The target is a DUF4058 domain-containing protein from Planctomycetia, or possibly one domain of it. Its binding site spans an exposed strand, the loops around it and a neighboring patch of helices.

Target sequence: MRREYGFDVPLKIGTMSVLETVGSNRMPMHDWGRVESGVYHDFHTACITQLRNALNDGLPPKDFYALGEQRAGDYVPGVLTLKTTDSTGVEYIPEGGGSEPVAIAEAPPKVSLTQEATQNANHYLGKQRQIAIRHVTGDRVVALIEIVSPENKHSQRSVDEFVHKVASAIEDGVHVMVIDLFAPGTFDPKGMHGAVWFNFFGENYEPPAGRPLTLVLYLASQQKAYVEPYAIGSSLIDMPLFLTRDHYIPVPLESTYKMAYRGVPMRWKSVIEGTHPG

Starting design, a 93-residue minibinder: MEINVRDGRKNYYANLLLKYALDGRLIDVKRKSVRKFGDVRVFEYEAKIKDDDDDEEKTVKYLVLAREKEDGRIKLMLFRNASPEKALEKFLS

Structure prediction before any mutation:
Amino acid sequence: MRREYGFDVPLKIGTMSVLETVGSNRMPMHDWGRVESGVYHDFHTACITQLRNALNDGLPPKDFYALGEQRAGDYVPGVLTLKTTDSTGVEYIPEGGGSEPVAIAEAPPKVSLTQEATQNANHYLGKQRQIAIRHVTGDRVVALIEIVSPENKHSQRSVDEFVHKVASAIEDGVHVMVIDLFAPGTFDPKGMHGAVWFNFFGENYEPPAGRPLTLVLYLASQQKAYVEPYAIGSSLIDMPLFLTRDHYIPVPLESTYKMAYRGVPMRWKSVIEGTHPG
Amino acid sequence: MEINVRDGRKNYYANLLLKYALDGRLIDVKRKSVRKFGDVRVFEYEAKIKDDDDDEEKTVKYLVLAREKEDGRIKLMLFRNASPEKALEKFLS
């Protein structure tokens, strides 16, 4: 057994108690549904910046670095091109045949971010910042951190686009952390993790009673997910982020949340905290 | 459950095709396996669906076969209660 400081330390799947802080002045996670999305977006930008700074302070600088990156996104159109002749839906083939397809479809190619940035579609679609952790050799992406915004949940298309982005990254061998600060909504009734879990793993997720929000790490190299359900009013925990197959760092979610929240104007802190009646 | 994470886009579009084909009748679904035949992936599902006539649930096996083409497009086919061998034969024809 080696030291817990990250040098060839075996990952412990499950609860990451060694990464939690104890006895600090912990800030409860707030109900961001109480304010307009513009206020949240300002906070989101600050959160990305603080998290990137904290990560670069903790990463081995000769090997890895973190950047806040803006991507056009891999647009997942609800655009399967169907080859069936059924204009009302897919024609169902009775049991017993089995050799004829029920449906035929074609999915569009993945468009590189560089090519996407030059298209007019980027001017009409919202872009989200994420954090990419890159290895200095070839600047290859090894991990992503995504912080969910209300725009990701406002339509079925937006949820599908987010799921596609996560699924595509995992397929490329990239670890993905998803930080969801919002309760499940109409288009993600089990939360964004629930949407990813079903659409990537084919399994249903049921949030525990009283803890409807999620922090999750998708482990591309180990084909597993670490899920931390939580509630508004609890403090965020530090989550592990894998950099290689066997090595991870703690992501200091509570402290960076606290630093970002300090910058929220008092006008809006009063609304978020419930000290100003509407 | 062990999942081949290198198939993320194929997984996504396979699930999307299944959702579309069942058009709101899907009650629950489990992915039973993912098999690899060369560059073709065979996704096997067990789906609980609502019968159109009497709202009774029934469990049906589906396969989605997927292959990424050289241009990056993904060809997909959905089969009901098919053997993987016959589905693959049709997919490649």

Every structure and outcome here comes from a computer model's assessment of the interface, and nothing has been measured in a lab.

The binder's fourth strand pairs backbone to backbone with the target's Val102 to Ala107, while its first helix lies across the target's Leu80, Leu82, His164 and Asn199. Each mutant is compared with the parent sequence, meaning the best design so far.

A21I/L76A is a far poorer predicted binder, and the model cannot place it reliably. The binder's Leu76, on the fourth strand, had shared backbone hydrogen bonding with the target's Ala105 and rested against Ala105 and Glu106. Alanine may leave a gap there, though a bulkier residue at position 21, which had no consistent target contact, could also be responsible.

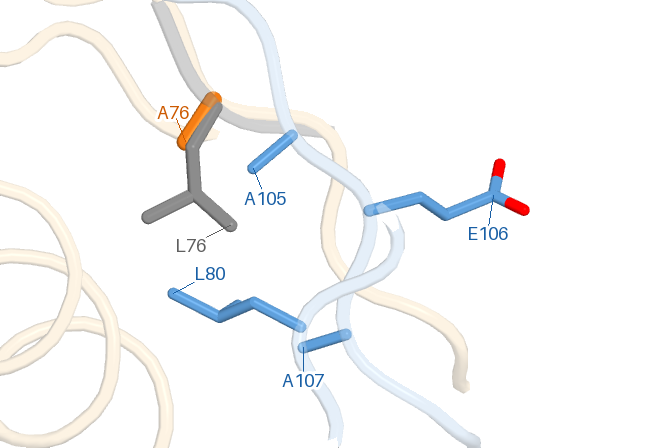
L76A laid onto the parent's pose near the target's Ala105 and Glu106, with the old side chain gray, the new one orange and target residues blue. Each close-up shows one of several predicted models, with close polar atoms joined by dashes; the text counts only contacts that most of the models share.

L16Y/Y20H leaves predicted binding about level, so the parent sequence stays. On the first helix, Tyr16 meets the target's Leu80 just as leucine did. His20 gives up tyrosine's contacts with the target's Leu82 and Val90 and only brushes Tyr92, suggesting some latitude at this end of the helix.

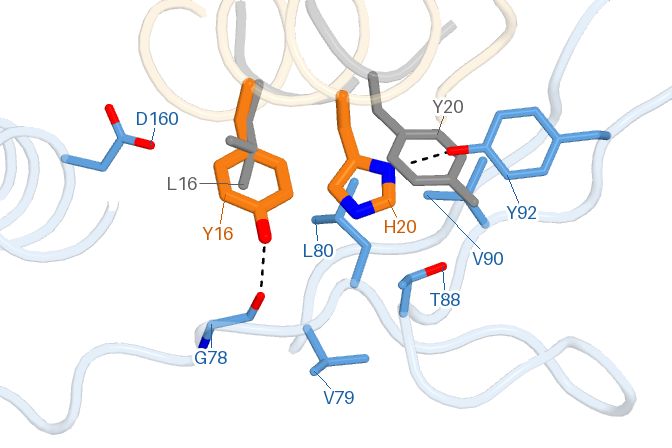
L16Y/Y20H near the target's Leu80, Val90 and Tyr92.

E2R/K19R is predicted to stabilize the complex and becomes the parent sequence. In the first helix, Lys19 had hydrogen-bonded to the target's Asn199, whereas the longer arginine lies against Gln156 and forms a salt bridge with Asp160. In the N-terminal loop, Glu2 had no lasting partner, and Arg2 grazes the target's Glu203 and Gln223. Both swaps put arginine near an acidic group, and either could explain the gain.

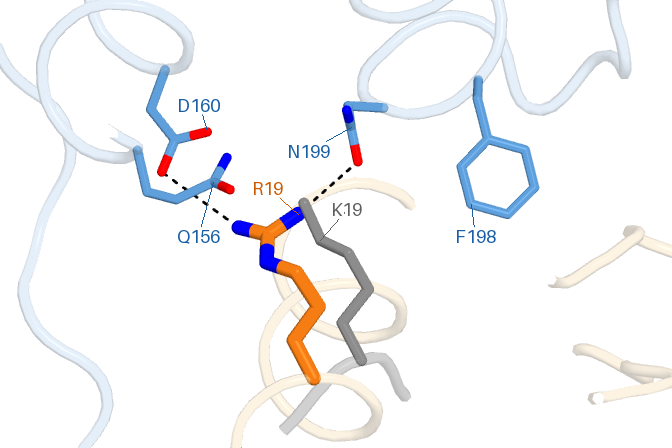
K19R with the target's Gln156, Asp160 and Asn199.

I3L/N15L yields a far better predicted binder, and both swaps are carried forward. Asn15 had touched the target's Phe198 and hydrogen-bonded to its backbone and to Asn199. Leucine trades those bonds for nonpolar contact with both residues, which plausibly suits the aromatic ring. Leu3, however, only skims the target's Gln223, where isoleucine had engaged Trp197, Phe201 and Gln223. The contacts do not fully explain so large a gain.

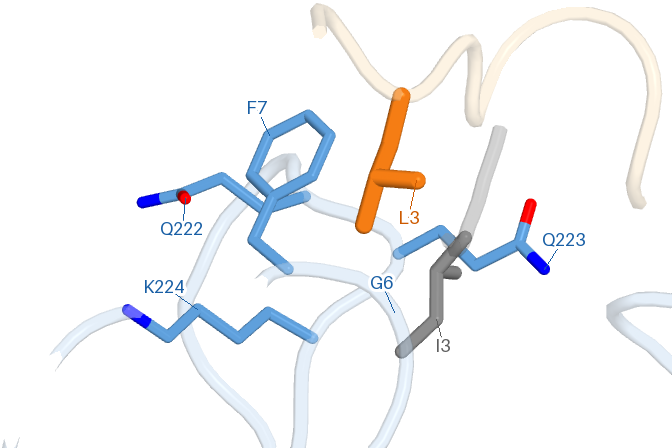
I3L near the target's Gln222 and Gln223, with the old binder laid onto the new pose.

With N11K/M77S, the complex is predicted to be strongly destabilized, and no dependable binding arrangement emerges. Asn11, on the first helix, had hydrogen-bonded to the target backbone at Phe198 and Asn199, a job lysine may be too long for. Met77, on the fourth strand, had covered the target's Pro101 and Ile104, which small, polar serine is unlikely to do. Either loss could matter.

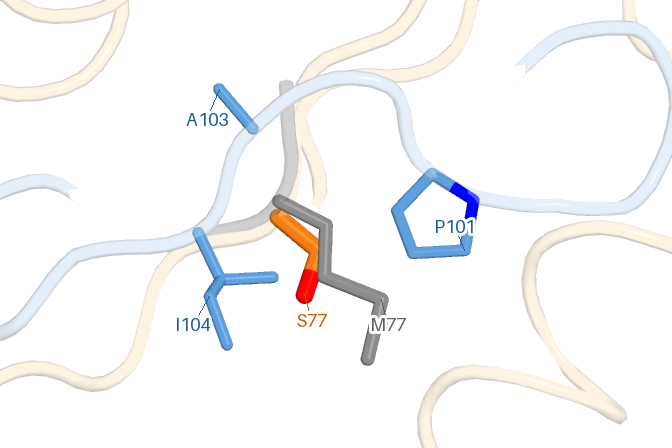
M77S beside the target's Pro101, Ala103 and Ile104.

Y12D/L76N is also a much poorer predicted binder, with an uncertain position on the target. The binder's Tyr12 had leaned on the target's Val163 and His164 and hydrogen-bonded to the backbone of Asp160. Aspartate removes the ring and could bring like charges together. Asparagine, meanwhile, takes away the nonpolar side chain that Leu76 set against the target's Ala105 and Glu106.

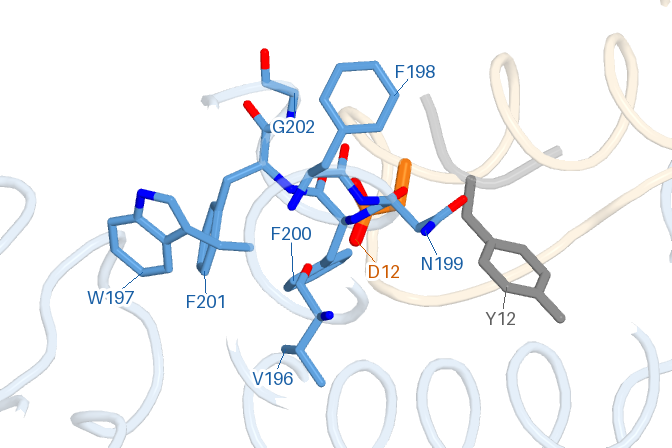
Y12D laid onto the parent's pose, near the target's Phe198, Asn199 and Phe200.

N4T/Y12F makes a better predicted binder and takes over as the parent sequence. Phe12 lacks tyrosine's hydrogen bond to the target's Asp160 but keeps the ring against Val163 and His164, adding contact with Leu80 and Asp160. The hydroxyl therefore seems dispensable. Thr4 makes a backbone hydrogen bond to the target's Gln223, where Asn4 had no regular partner, and the binder's Arg2 settles onto the target's Trp197 and Phe201. The two swaps' contributions cannot be separated.

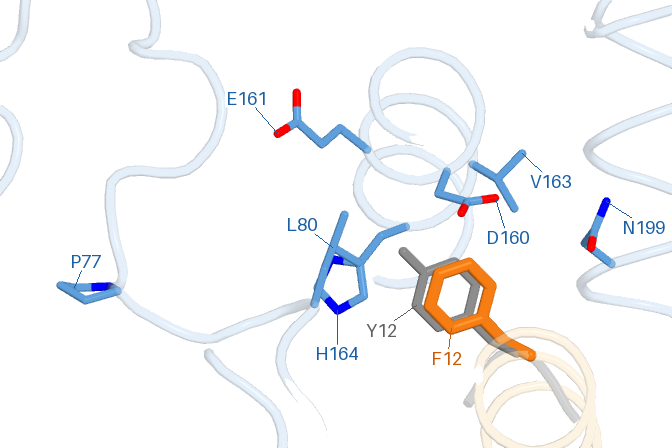
Y12F among the target's Leu80, Asp160, Val163 and His164.

The L3F/L78K pair is predicted to destabilize the complex severely. The binder's Leu78 had joined the strand pairing at the target's Val102 and Ala103 and nestled against both. Lysine holds on to neither, probably because a charge is unwelcome on this nonpolar surface. Phe3 still touches the target's Phe201, but loses the backbone bond to it and the contact with Gly202 that Leu3 makes in the current parent.

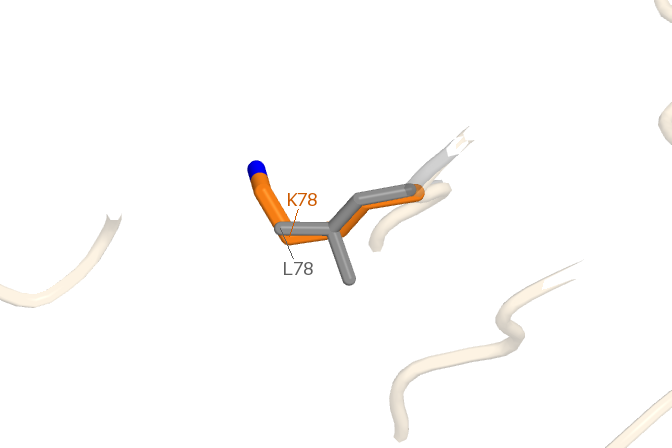
L78K with the old binder laid onto the new pose and no target residue close enough to draw.

G8F/F12H gives a far poorer predicted binder. His12 stays against the target's Val163 and His164 and hydrogen-bonds to Asn199, but lacks phenylalanine's contacts with Leu80 and Asp160. Gly8 had sat just within reach of the target's Asn199 and Phe200, while Phe8 extends to Ile170. A more polar ring at 12, crowding at 8, or both may unsettle the helix.

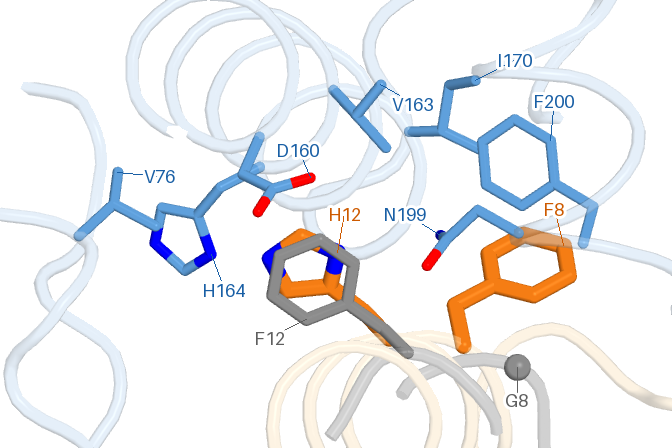
G8F/F12H with the target's Val163, His164, Ile170, Asn199 and Phe200.

Predicted binding hardly moves with N11H/N81D, which is not kept. His11 preserves one of asparagine's hydrogen bonds to the target backbone, at Asn199, and rests against that residue, which may make up for losing the bond to Phe198. The binder's loop position 81 only grazes the target's Gly98, before and after.

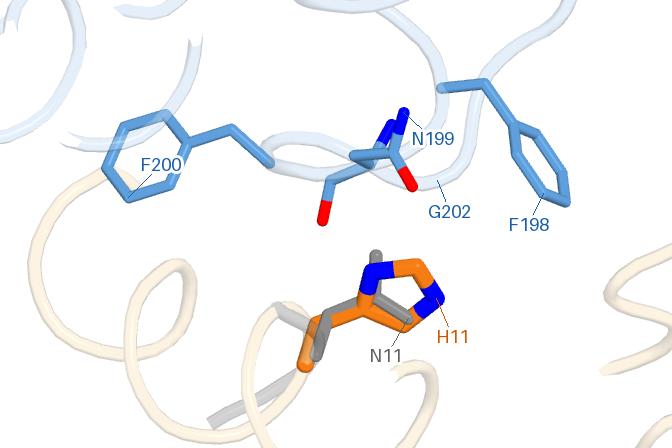
N11H next to the target's Phe198 and Asn199.

V5L/S83T is essentially neutral for predicted binding, and the parent sequence stands. At the start of the first helix, Leu5 retains valine's contacts with the target's Phe200, Phe201 and Ser221 while dropping Glu171 and Gln222. Either aliphatic side chain appears to suit this aromatic patch. Neither serine nor threonine at loop position 83 engages the target consistently.

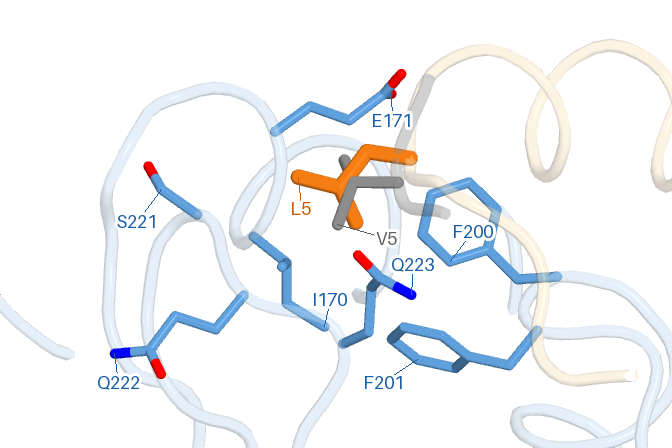
V5L with the target's Glu171, Phe200, Phe201 and Ser221.

N11K/F12K is predicted to destabilize the complex greatly, leaving the model unsure where the binder sits. Two flexible, positive side chains replace the asparagine that bonded to the target backbone and the ring that lay among the target's Leu80, Val163 and His164. Both mutants with Lys11 have fared badly, but each carries a second swap, so the blame remains open.

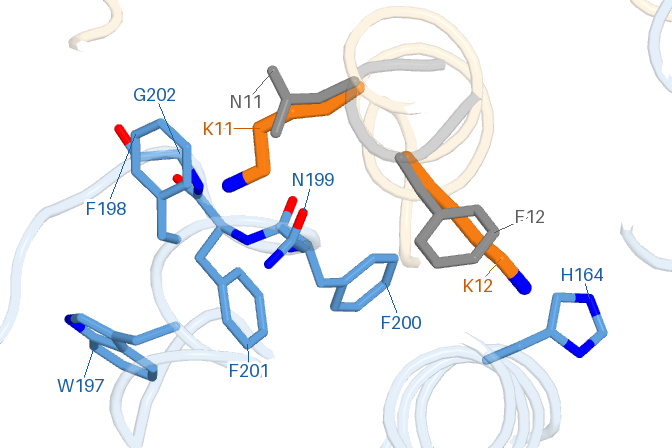
N11K/F12K laid onto the parent's pose near the target's His164, Phe198 and Asn199.

Y20K/R31F is about as good a predicted binder as the parent sequence and does not replace it. Tyr20 had touched the target's Val90 and made a backbone hydrogen bond to Tyr92, whereas lysine only brushes these and Thr84. On the first strand, Phe31 loses arginine's hydrogen bond to the target's Gly202 but stays against it and adds contact with Phe198, perhaps an even trade.

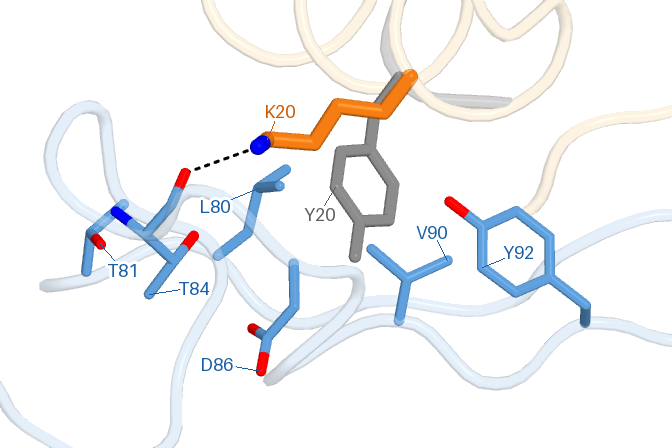
Y20K near the target's Thr84, Val90 and Tyr92.

R2M/R80H is a poorer predicted binder. Met2 keeps arginine's contacts with the target's Trp197, Phe201, Glu203 and Gln223, but loses the salt bridge to Glu203 and the hydrogen bond to Gln223. On the fourth strand, Arg80 had bonded backbone to backbone with the target's Gly98 and lain against Val102, and histidine merely skims them. The cost could come from the lost charge pair or from a looser strand end.

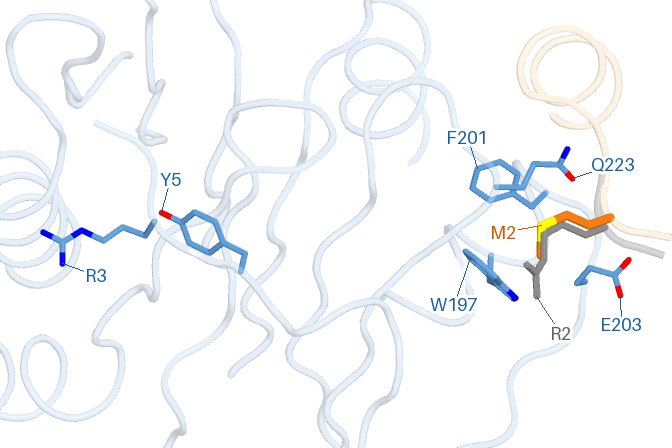
R2M with the target's Trp197, Phe201, Glu203 and Gln223.

For R9F/L78E, the prediction is a heavily destabilized complex. Arg9, on the first helix, had hydrogen-bonded to the target backbone at Pro108 and Pro109. Phenylalanine cannot, and instead lies against the target's His164, Ala167, Ser168, Glu171 and Phe200. Glu78, like Lys78 earlier, loses hold of the target's Val102 and Ala103. Charge of either sign seems ill-suited there, though neither swap is tested alone.

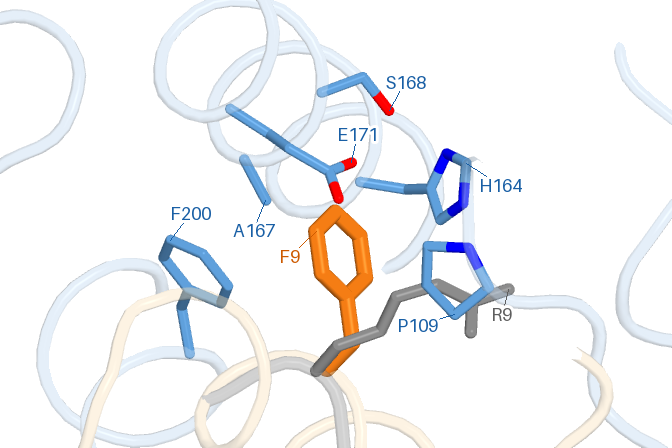
R9F near the target's Pro109, His164, Glu171 and Phe200, with the old binder laid onto the new pose.

Y20K/A21V brings no clear change in predicted binding and is set aside. This time Lys20 lies against the target's Leu82, in place of tyrosine's contacts with Val90 and Tyr92. Val21 only grazes the target's Val102 and Ala103, much as alanine grazed Tyr92 and Ala103. Position 20 again looks forgiving, and 21 accepts a modest increase in size.

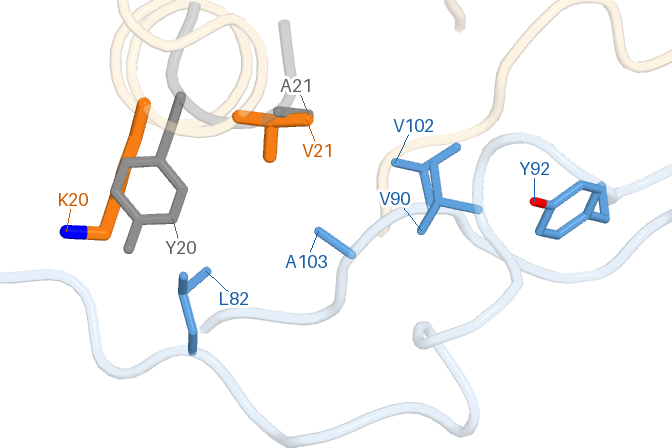
Y20K/A21V near the target's Leu82, Val90, Tyr92 and Ala103.

G72F/R73I turns out a far poorer predicted binder. On the fourth strand, Arg73 had formed a salt bridge with the target's Glu106 and rested on Pro109, and uncharged isoleucine keeps neither contact. Phe72 reaches the target's Lys110, but puts a bulky ring where glycine only skirted the loop from Pro108 to Lys110. Lost charge pairing and lost backbone freedom are both plausible causes.

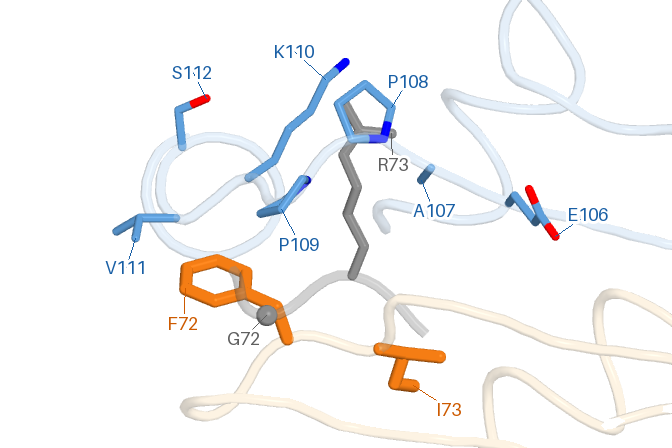
G72F/R73I beside the target's Glu106, Pro109 and Lys110.

The best design overall carries E2R/I3L/N4T/Y12F/N15L/K19R. It is a far better predicted binder than the starting design, and its interface is modelled with confidence.

Final sequence: MRLTVRDGRKNFYALLLLRYALDGRLIDVKRKSVRKFGDVRVFEYEAKIKDDDDDEEKTVKYLVLAREKEDGRIKLMLFRNASPEKALEKFLS

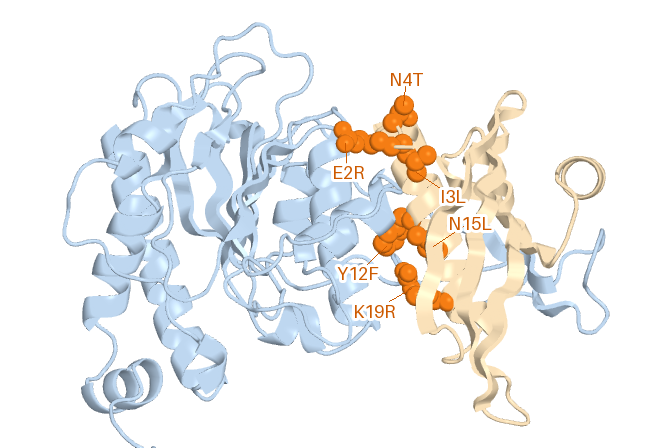
The whole final complex, with the target pale blue, the binder pale orange and side chains that differ from the start as orange spheres.

Because the swaps come in pairs, what this target wants is an inference. The predictions favor a strand paired along the target's Val102 to Ala107, with sizeable nonpolar side chains at binder positions 76, 77 and 78, and arginine at 73 facing the target's Glu106.

On the binder's first helix, they favor an aliphatic residue at 5, arginine at 9 for the target's proline loop, asparagine or histidine at 11 for the backbone of the target's Asn199, and phenylalanine at 12 against the target's Val163 and His164. They also favor leucine at 15 beside the target's Phe198, and arginines at 2 and 19 near the target's Glu203 and Asp160. Binder positions 16, 20, 31, 81 and 83 tolerate the changes tried.

The predictions argue against small or polar residues at binder positions 76 and 77, charge at 12 or 78, lysine at 11, bulky rings replacing the glycines at 8 and 72, and removing the arginines at 9 and 73.